# Reshaping a nanobody against a YciI family protein

The target was a YciI family protein from Bacteroidota.

Target sequence: MKEFMLLIRTQGDHLAELSPEQQQQHLKKVMTYMGGLMQSGKLNSAQPLDMEGVIISGAAGKLKDGPFNETKEVIAGYFLVQANSLEEAIQIAKENPVFEDGTGARIEVRPIKVMEGING

Starting nanobody, numbered sequentially rather than by an antibody scheme: QVQLQESGGGLVQAGGSLRLSCTVSGRTESIANMGWFRQAAGKGREFVAAMHWSIDFTYHTDSVKGRFTISKDSAKNTMYLQMNSLKPEDTAVYYCAHWRNPYTFFNINKVDNWGQGTQVTVSS

The predicted pose of the binder on its target:
């Protein structure tokens, strides 16, 4: 199997717009989704990310701190999954509960690049 | 700090039943998920079941689904694992575990605290 990064992109803090009851239902759906992936050996890692952050840019000696969340979309979390192909990884992404709440979310699916002596 | 203490293990014949308990103390307000893992001799620790401490969610690994049931008694701060139709392959040390972050549950490397374990032995 190959590794694929699923980047969960949302418009701001998508959970903050849900009622407490909706947040609990969303959490149940996410836990069920993760459970299924773990059982099939397809979940390597997943983490939610805080809304706060900083972008560092520029070149050595001229680095800048930039605003995070100034414009719109943020990465709310990630899943690192195992799949036999990009097509399977896309199917895994399509099953993600983030699409069920009408939040305008997007999932960016990226194969992990294998580099000798780096990916192990 | 959260402290976990398992009890209820023992020797049982195949087809029998046991109920494991995990008593929770300390800073219990920090708990999101609780769960059970097991470790057979010479093997790694594997996931068995988990539940969310305050919302209605449970999950069981396929090998125990329908035979094992995770539950709690909130008044006693105790999680249970009811184990029915036991098989020799269920023989293991059973550990309770907790996570403060519900989005990292099932991840053994993100467990915040472990119990000390209780032995379950299923004879043929």
């Amino acid at each position: 199997m190959k590794e694929f990064m699923l980047l969960i992109r949302t418009q701001g803090d998508h959970l903050a717009e849900l009622s407490p009851e909706q947040q609990q239902q969303h959490l149940k759906k996410v836990m069920t989704y993760m459970g299924g992936l773990m059982q099939s050996g397809k979940l390597n890692s997943a983490q939610p990310l805080d809304m706060e952050g900083v972008i560092i840019s520029g070149a050595a000696g001229k680095l800048k701190d930039g605003p995070f969340n100034e414009t719109k979309e943020v990465i709310a979390g990630y899943f690192l999954v195992q799949a036999n192909s990009l097509e399977e990884a896309i199917q895994i992404a399509k099953e993600n509960p983030v699409f069920e709440d009408g939040t305008g979310a997007r999932i960016e699916v990226r194969p992990i690049k294998v580099m000798e002596g780096i990916n192990g | 700090q959260v402290q976990l203490q398992e009890s209820g293990g023992g020797l049982v014949q195949a087809g029998g039943s046991l109920r494991l308990s995990c008593t929770v103390s300390g800073r219990t307000e920090s708990i999101a998920n609780m769960g059970w893992f097991r470790q057979a001799a010479g093997k790694g620790r594997e996931f068995v079941a988990a539940m969310h401490w305050s919302i209605d969610f449970t999950y069981h690994t396929d090998s125990v689904k329908g035979r094992f049931t995770i539950s709690k008694d909130s008044a006693k701060n105790t999680m249970y694992l009811q184990m029915n139709s036991l098989k020799p392959e269920d023989t293991a040390v059973y550990y309770c575990a907790h996570w403060r972050n519900p989005y990292t549950f099932f991840n053994i490397n993100k467990v915040d605290n472990w119990g000390q374990g209780t032995q379950v032995t299923v004879s043929s």

All structures and effects on binding were computed from a model of the interface, not measured.

## Step 1: F57Y

After F57Y, the binder was predicted to bind more tightly. Phe57, in CDR2, had rested against the target's Lys28 and Met31. Tyr57 lay against Met31 and Thr32 and formed a hydrogen bond to the Met31 backbone. Tyrosine keeps the aromatic ring and adds a hydroxyl, which probably suited a helix offering both nonpolar surface and polar atoms.

Elsewhere in the binder, Tyr59 gained a hydrogen bond to the backbone of target Gln39, Phe105 reached target Met38, and Phe106 left target Gly35. This variant became the parent sequence.

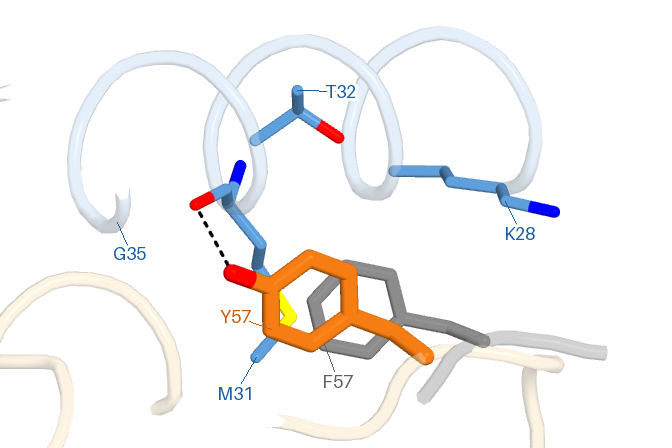
F57Y, with the old side chain in gray, the new one in orange, and target Lys28, Met31, Thr32 and Gly35 in blue. Each close-up shows one of several predicted models, with close polar atoms joined by dashes; some don't hold up in repeat predictions, and the text doesn't count them.

## Step 2: Y57T

Against the parent sequence, Y57T gave far weaker predicted binding. Thr57 still touched target Met31, but lost the hydrogen bond to its backbone and the contact with Thr32. Hydrogen bonds from the binder's Asp56 to target Lys28, and from its Tyr59 and Asp62 to target Gln39, also disappeared. A hydroxyl alone was apparently insufficient without the reach and surface of a ring. Tyr57 stayed.

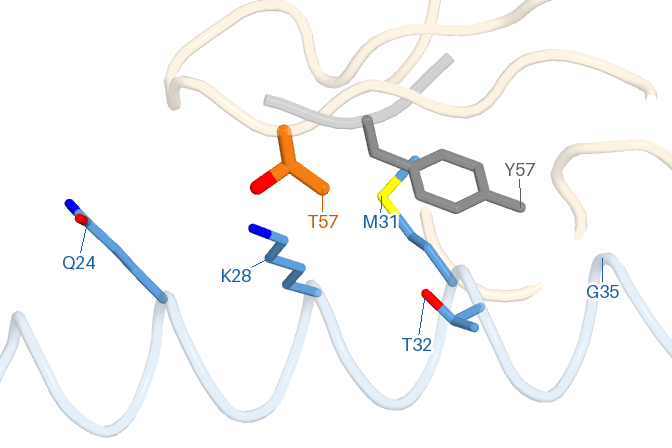
Y57T beside target Lys28, Met31, Thr32 and Gly35.

## Step 3: I55E

The I55E variant was modelled as a much looser binder than the parent sequence. Ile55, in CDR2, had nestled against target Gln24, Leu27 and Lys28. The variant could not be placed reliably, so its contacts are unknown. Although glutamate might seem a good partner for Lys28, this spot probably favored nonpolar contact with the leucine and the lysine's hydrocarbon stem. The change was discarded.

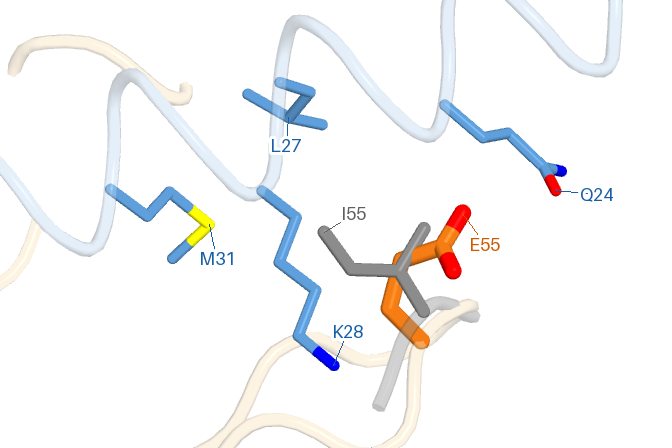
I55E laid onto the parent's pose, near target Gln24, Leu27 and Lys28.

## Step 4: I31T, N33V and F106G

For I31T, N33V and F106G together, the model indicated improved binding. The binder's position 31, in CDR1, made no lasting target contact as either residue. Nearby, Asn33 had only grazed target Met31, whereas Val33 packed against it. In CDR3, Gly106 gave up most of the contact that Phe106 had made with target Met38. The binder's Tyr59 also gained packing and a hydrogen bond with target Gln39.

A nonpolar valine against methionine is a plausible source of the gain, but no change was tested alone, so none can take the credit. All three entered the parent sequence.

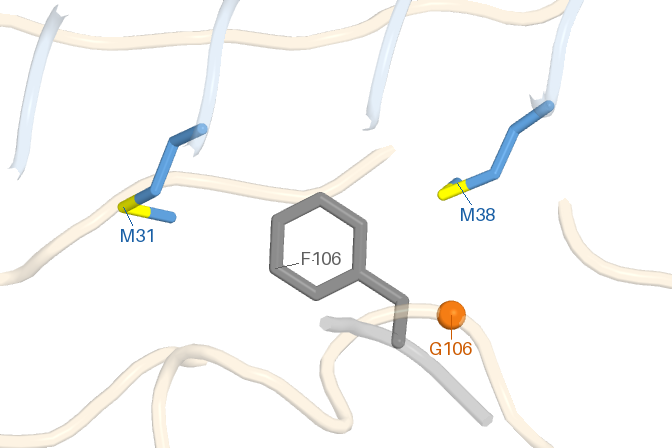
F106G with target Met31 and Met38.

## Step 5: Y103D

The predicted interaction suffered greatly with Y103D. Tyr103, in CDR3, had spanned target Val30, on a helix, and Pro48, on a strand. Asp103 reached only Pro48. Putting a short, charged side chain beside these nonpolar residues probably sacrificed packing and made it costly to shed water.

The binder's Tyr57 traded packing for hydrogen bonding at target Thr32 and picked up Lys28, while its Tyr59 stopped packing against target Gln39. Tyr103 was kept.

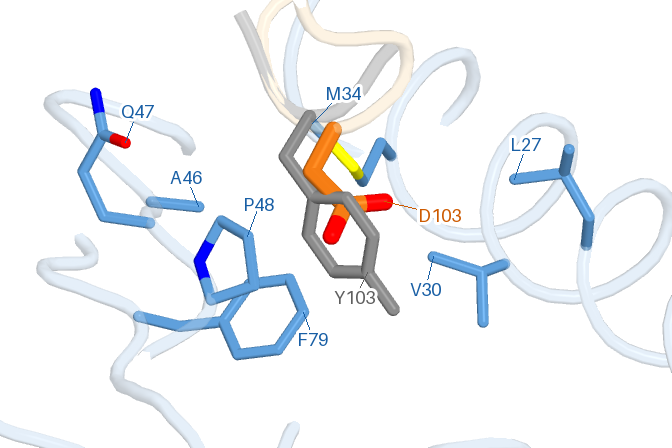
Y103D among target Val30, Met34, Pro48 and Phe79.

## Step 6: I55L, N101L and G106I

After I55L, N101L and G106I, the binder was expected to bind far more loosely. In the parent sequence, Ile55 had met target Gln24, Leu27 and Lys28, and Gly106 had skimmed target Met38. Asn101, in CDR3, had hydrogen-bonded to target Gln47 and leaned on Pro48. No dependable pose emerged for the variant, so contacts could not show which change did the harm. None was carried forward.

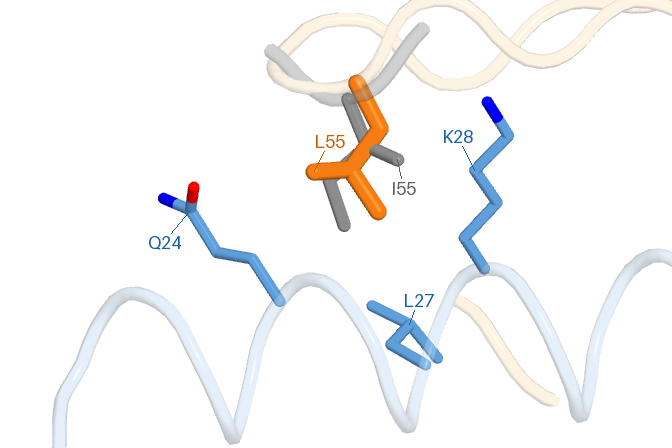
I55L superimposed on the parent's pose, with target Gln24, Leu27 and Lys28.

## Step 7: N101L

Compared with the parent sequence, N101L alone was predicted to be weaker. Leucine is close to asparagine in size, but its side chain cannot form hydrogen bonds. Leu101 lost both the bond to target Gln47 and the contact with Pro48, although the binder's Tyr103 gained contact with target Leu27.

The setback was smaller than in step 6, suggesting that I55L, G106I or their combination had added to the damage there. Asn101 remained.

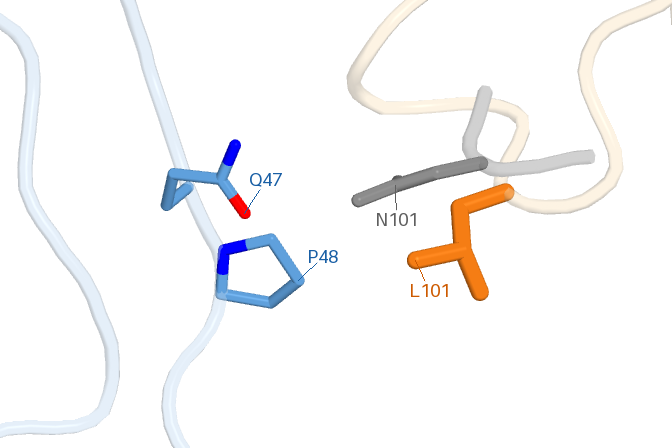
N101L next to target Gln47 and Pro48.

## Step 8: V33A, Y103R and F105I

The variant carrying V33A, Y103R and F105I was computed to bind much less tightly than the parent sequence. Val33 had touched target Met31, Tyr103 had covered target Val30 and Pro48, and Phe105 had lain across target Met31, Met34 and Met38.

The variant's placement was too uncertain to interpret. Shrinking two nonpolar side chains while adding a charge plausibly spoiled the match to this hydrophobic surface, but the effects could not be separated. All three changes were dropped.

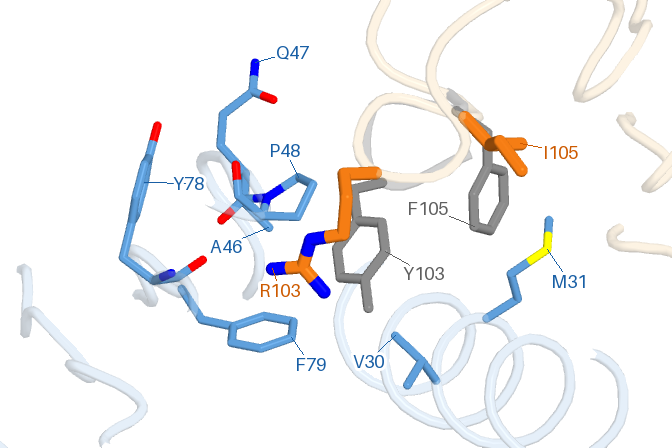
Y103R and F105I laid onto the parent's pose, near target Val30, Met31, Pro48 and Phe79.

## Step 9: Y59S

For Y59S, the model reported severely impaired binding. Tyr59, in CDR2, had stretched along target Gly35, Met38 and Gln39, hydrogen-bonding to the last. Ser59 scarcely reached Gln39, and the binder's framework residue Asp62 lost its own hydrogen bond and packing there.

Glycine leaves an open patch on a helix that a flat ring can cover, and serine was probably too short to do so. The parent sequence kept Tyr59.

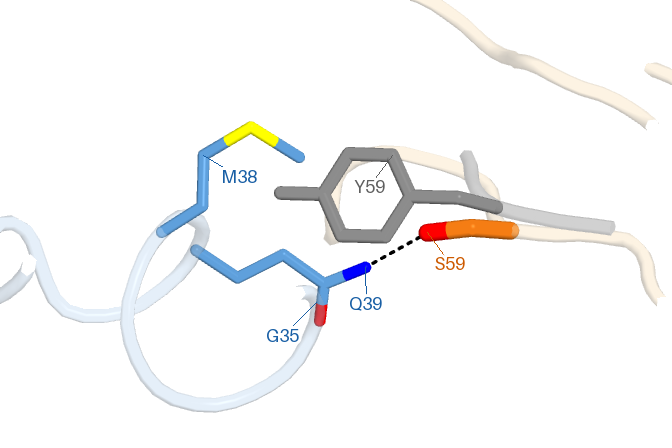
Y59S facing target Gly35, Met38 and Gln39.

## Step 10: Y103I

The modelled interaction was essentially unaffected by Y103I. Ile103 preserved tyrosine's contacts with target Val30 and Pro48 and added Met34, Ala46 and Gln47. Meanwhile, the binder's Asn101 lost its hydrogen bond to Gln47, which may have offset the wider packing.

Together with Y103D, this suggested that nonpolar bulk mattered more here than the aromatic ring itself. With no clear gain, the parent sequence retained Tyr103.

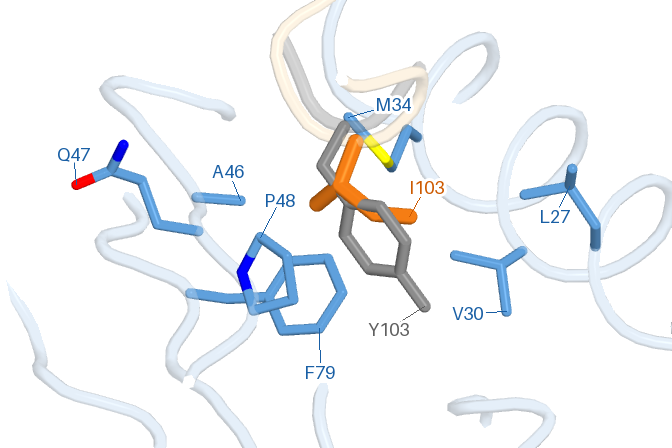
Y103I surrounded by target Val30, Met34, Ala46, Gln47 and Pro48.

## Step 11: I55Y

After I55Y, the binder's predicted hold was far looser. Tyr55 still met target Gln24 and Leu27, but no longer Lys28. Its CDR2 neighbors lost contacts too: His52 left target Met31, Asp56 lost its backbone hydrogen bond to target Lys28, and Tyr57 left target Thr32.

A new hydrogen bond from Tyr59 to the target's Gly35 backbone did not compensate, nor did Tyr103 reaching target Leu27. The large ring probably disturbed the seating of the loop. Ile55 stayed.

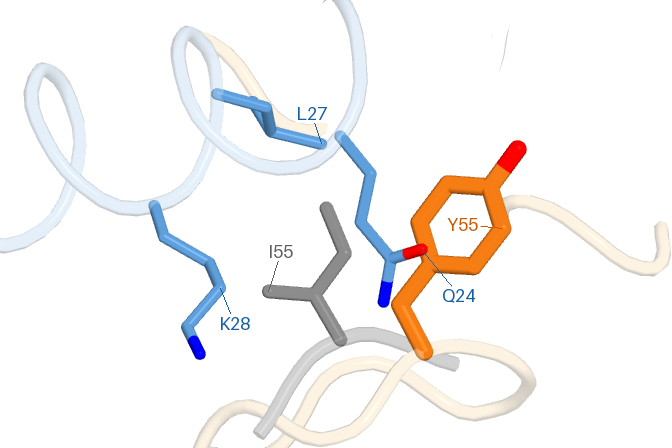
I55Y alongside target Gln24, Leu27 and Lys28.

## Step 12: K110R

Relative to the parent sequence, K110R gave stronger predicted binding. This CDR3 position lay at the edge of the interface, where lysine and arginine alike only brushed target Gln47. Arginine keeps the positive charge and spreads it over a broader group, but the contacts did not explain the improvement. Arg110 joined the parent sequence.

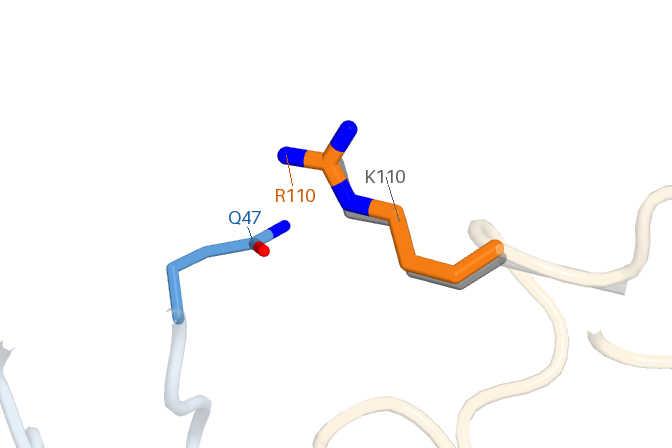
K110R near target Gln47.

## Step 13: T104P

The T104P variant was predicted to be a far looser binder than the parent sequence. Thr104, in CDR3, had made only glancing contact with target Ala46 and Gln47, whereas Pro104 settled against Leu43. The binder's Pro102 gained contact with target Met31, and its Tyr103 gained target Met34 and a backbone hydrogen bond to Gln47.

Farther away, Val33 left target Met31, while Tyr59 lost its packing and His60 its backbone hydrogen bond at target Gln39. Proline restricts the backbone and may have reshaped CDR3 at the expense of the remaining interface. Thr104 was retained.

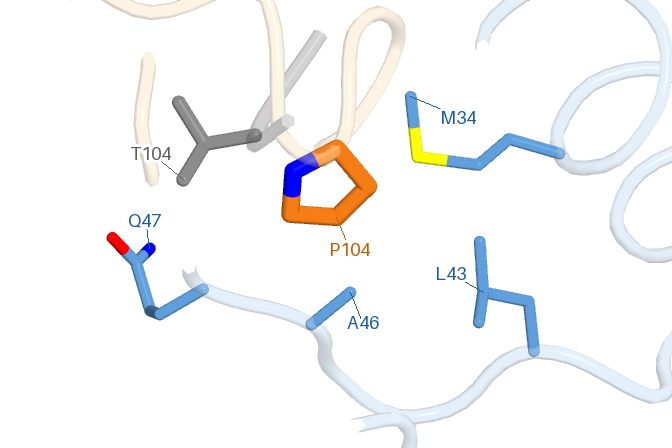
T104P with target Met34, Leu43, Ala46 and Gln47.

## Step 14: F105V

For F105V, the calculation pointed to impaired binding. Phe105, in CDR3, had bridged target Met31, Met34 and Met38, but Val105 reached only Met31. The binder's Pro102 also came to touch Met31, and its His60 lost the backbone hydrogen bond to target Gln39.

Flexible methionine side chains fit well around aromatic rings, and valine, though nonpolar, was probably too small for the patch. Phe105 stayed.

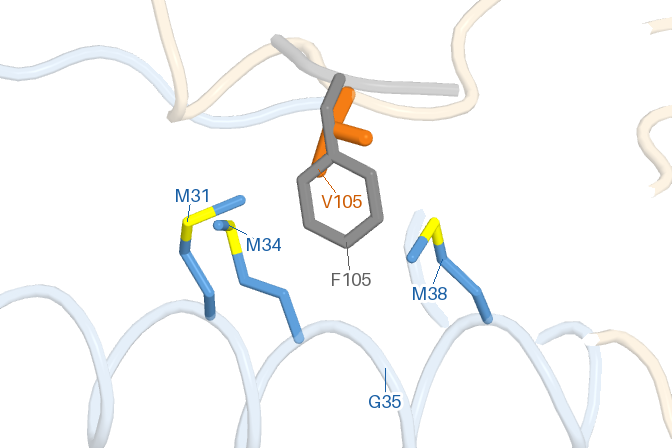
F105V opposite target Met31, Met34, Gly35 and Met38.

## Step 15: Y57R

The computed interaction suffered heavily with Y57R. Tyr57 had packed against target Met31 and Thr32 while bonding to the Met31 backbone. The arginine variant yielded no trustworthy pose for comparison. Arginine offers length and hydrogen-bond donors, but the results with phenylalanine, threonine and tyrosine suggested a preference for an uncharged ring with a polar tip. The change was not kept.

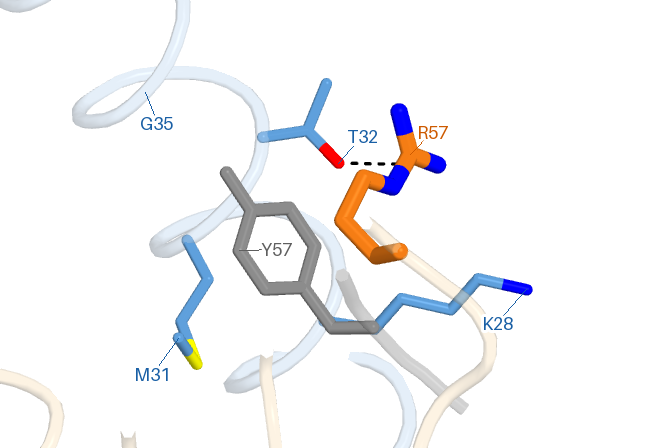
Y57R overlaid on the parent's pose, beside target Lys28, Met31, Thr32 and Gly35.

## Step 16: N101H

After N101H, the binder was expected to bind more loosely. His101 rested against target Pro48 but lacked asparagine's hydrogen bond to Gln47. The binder's Arg110 formed a hydrogen bond to Gln47 instead, while its Tyr103 lost that residue and gained target Leu27.

Since both nonpolar leucine and polar histidine fell short, the size and geometry of asparagine's amide probably mattered. Asn101 was kept.

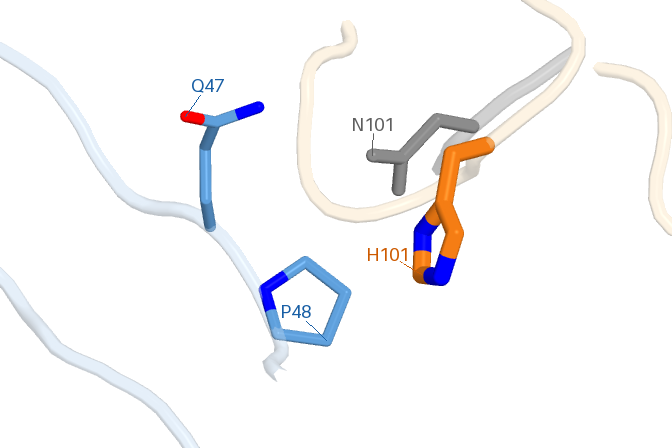
N101H beside target Gln47 and Pro48.

## The resulting design

The best design combined I31T, N33V, F57Y, F106G and K110R. It was predicted to bind far better than the starting nanobody, and its interface was modelled with confidence.

Final sequence: QVQLQESGGGLVQAGGSLRLSCTVSGRTESTAVMGWFRQAAGKGREFVAAMHWSIDYTYHTDSVKGRFTISKDSAKNTMYLQMNSLKPEDTAVYYCAHWRNPYTFGNINRVDNWGQGTQVTVSS

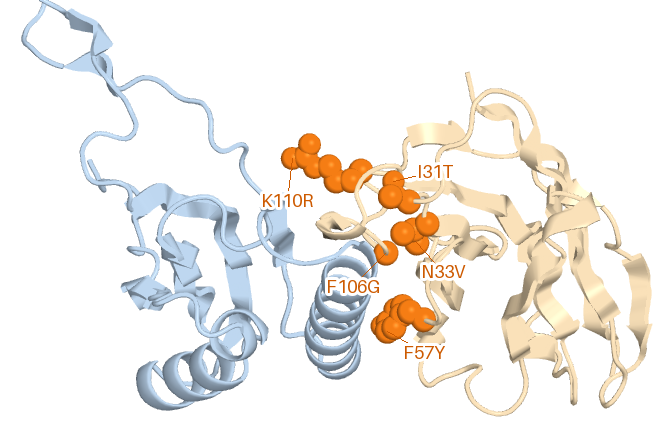
The whole final complex, with the target in pale blue, the binder in pale orange, and side chains that differ from the start as orange spheres.

## What this target wants from a binder

The predictions favor nonpolar cover for the target's Met31, Met34 and Met38. The binder's Phe105 spanned this patch, with Val33 and His52 also meeting Met31. Along the same helix, they favor tyrosines at binder positions 57 and 59, which combined packing with hydrogen bonds, and a compact, nonpolar isoleucine at 55.

Toward the target's strand, they favor a sizeable hydrophobic side chain at binder position 103, either tyrosine or isoleucine, and asparagine at 101 to bond with target Gln47. Polar contacts completed the modelled interface: binder Asp56 formed a salt bridge with target Lys28, and binder His60 and Asp62 hydrogen-bonded to target Gln39. Arginine was preferred to lysine at binder position 110, for reasons that remained unclear.

In the binder, the predictions argue against charge at 55, 57 or 103, small side chains at 57, 59 or 105, a bulky ring at 55, and proline at 104.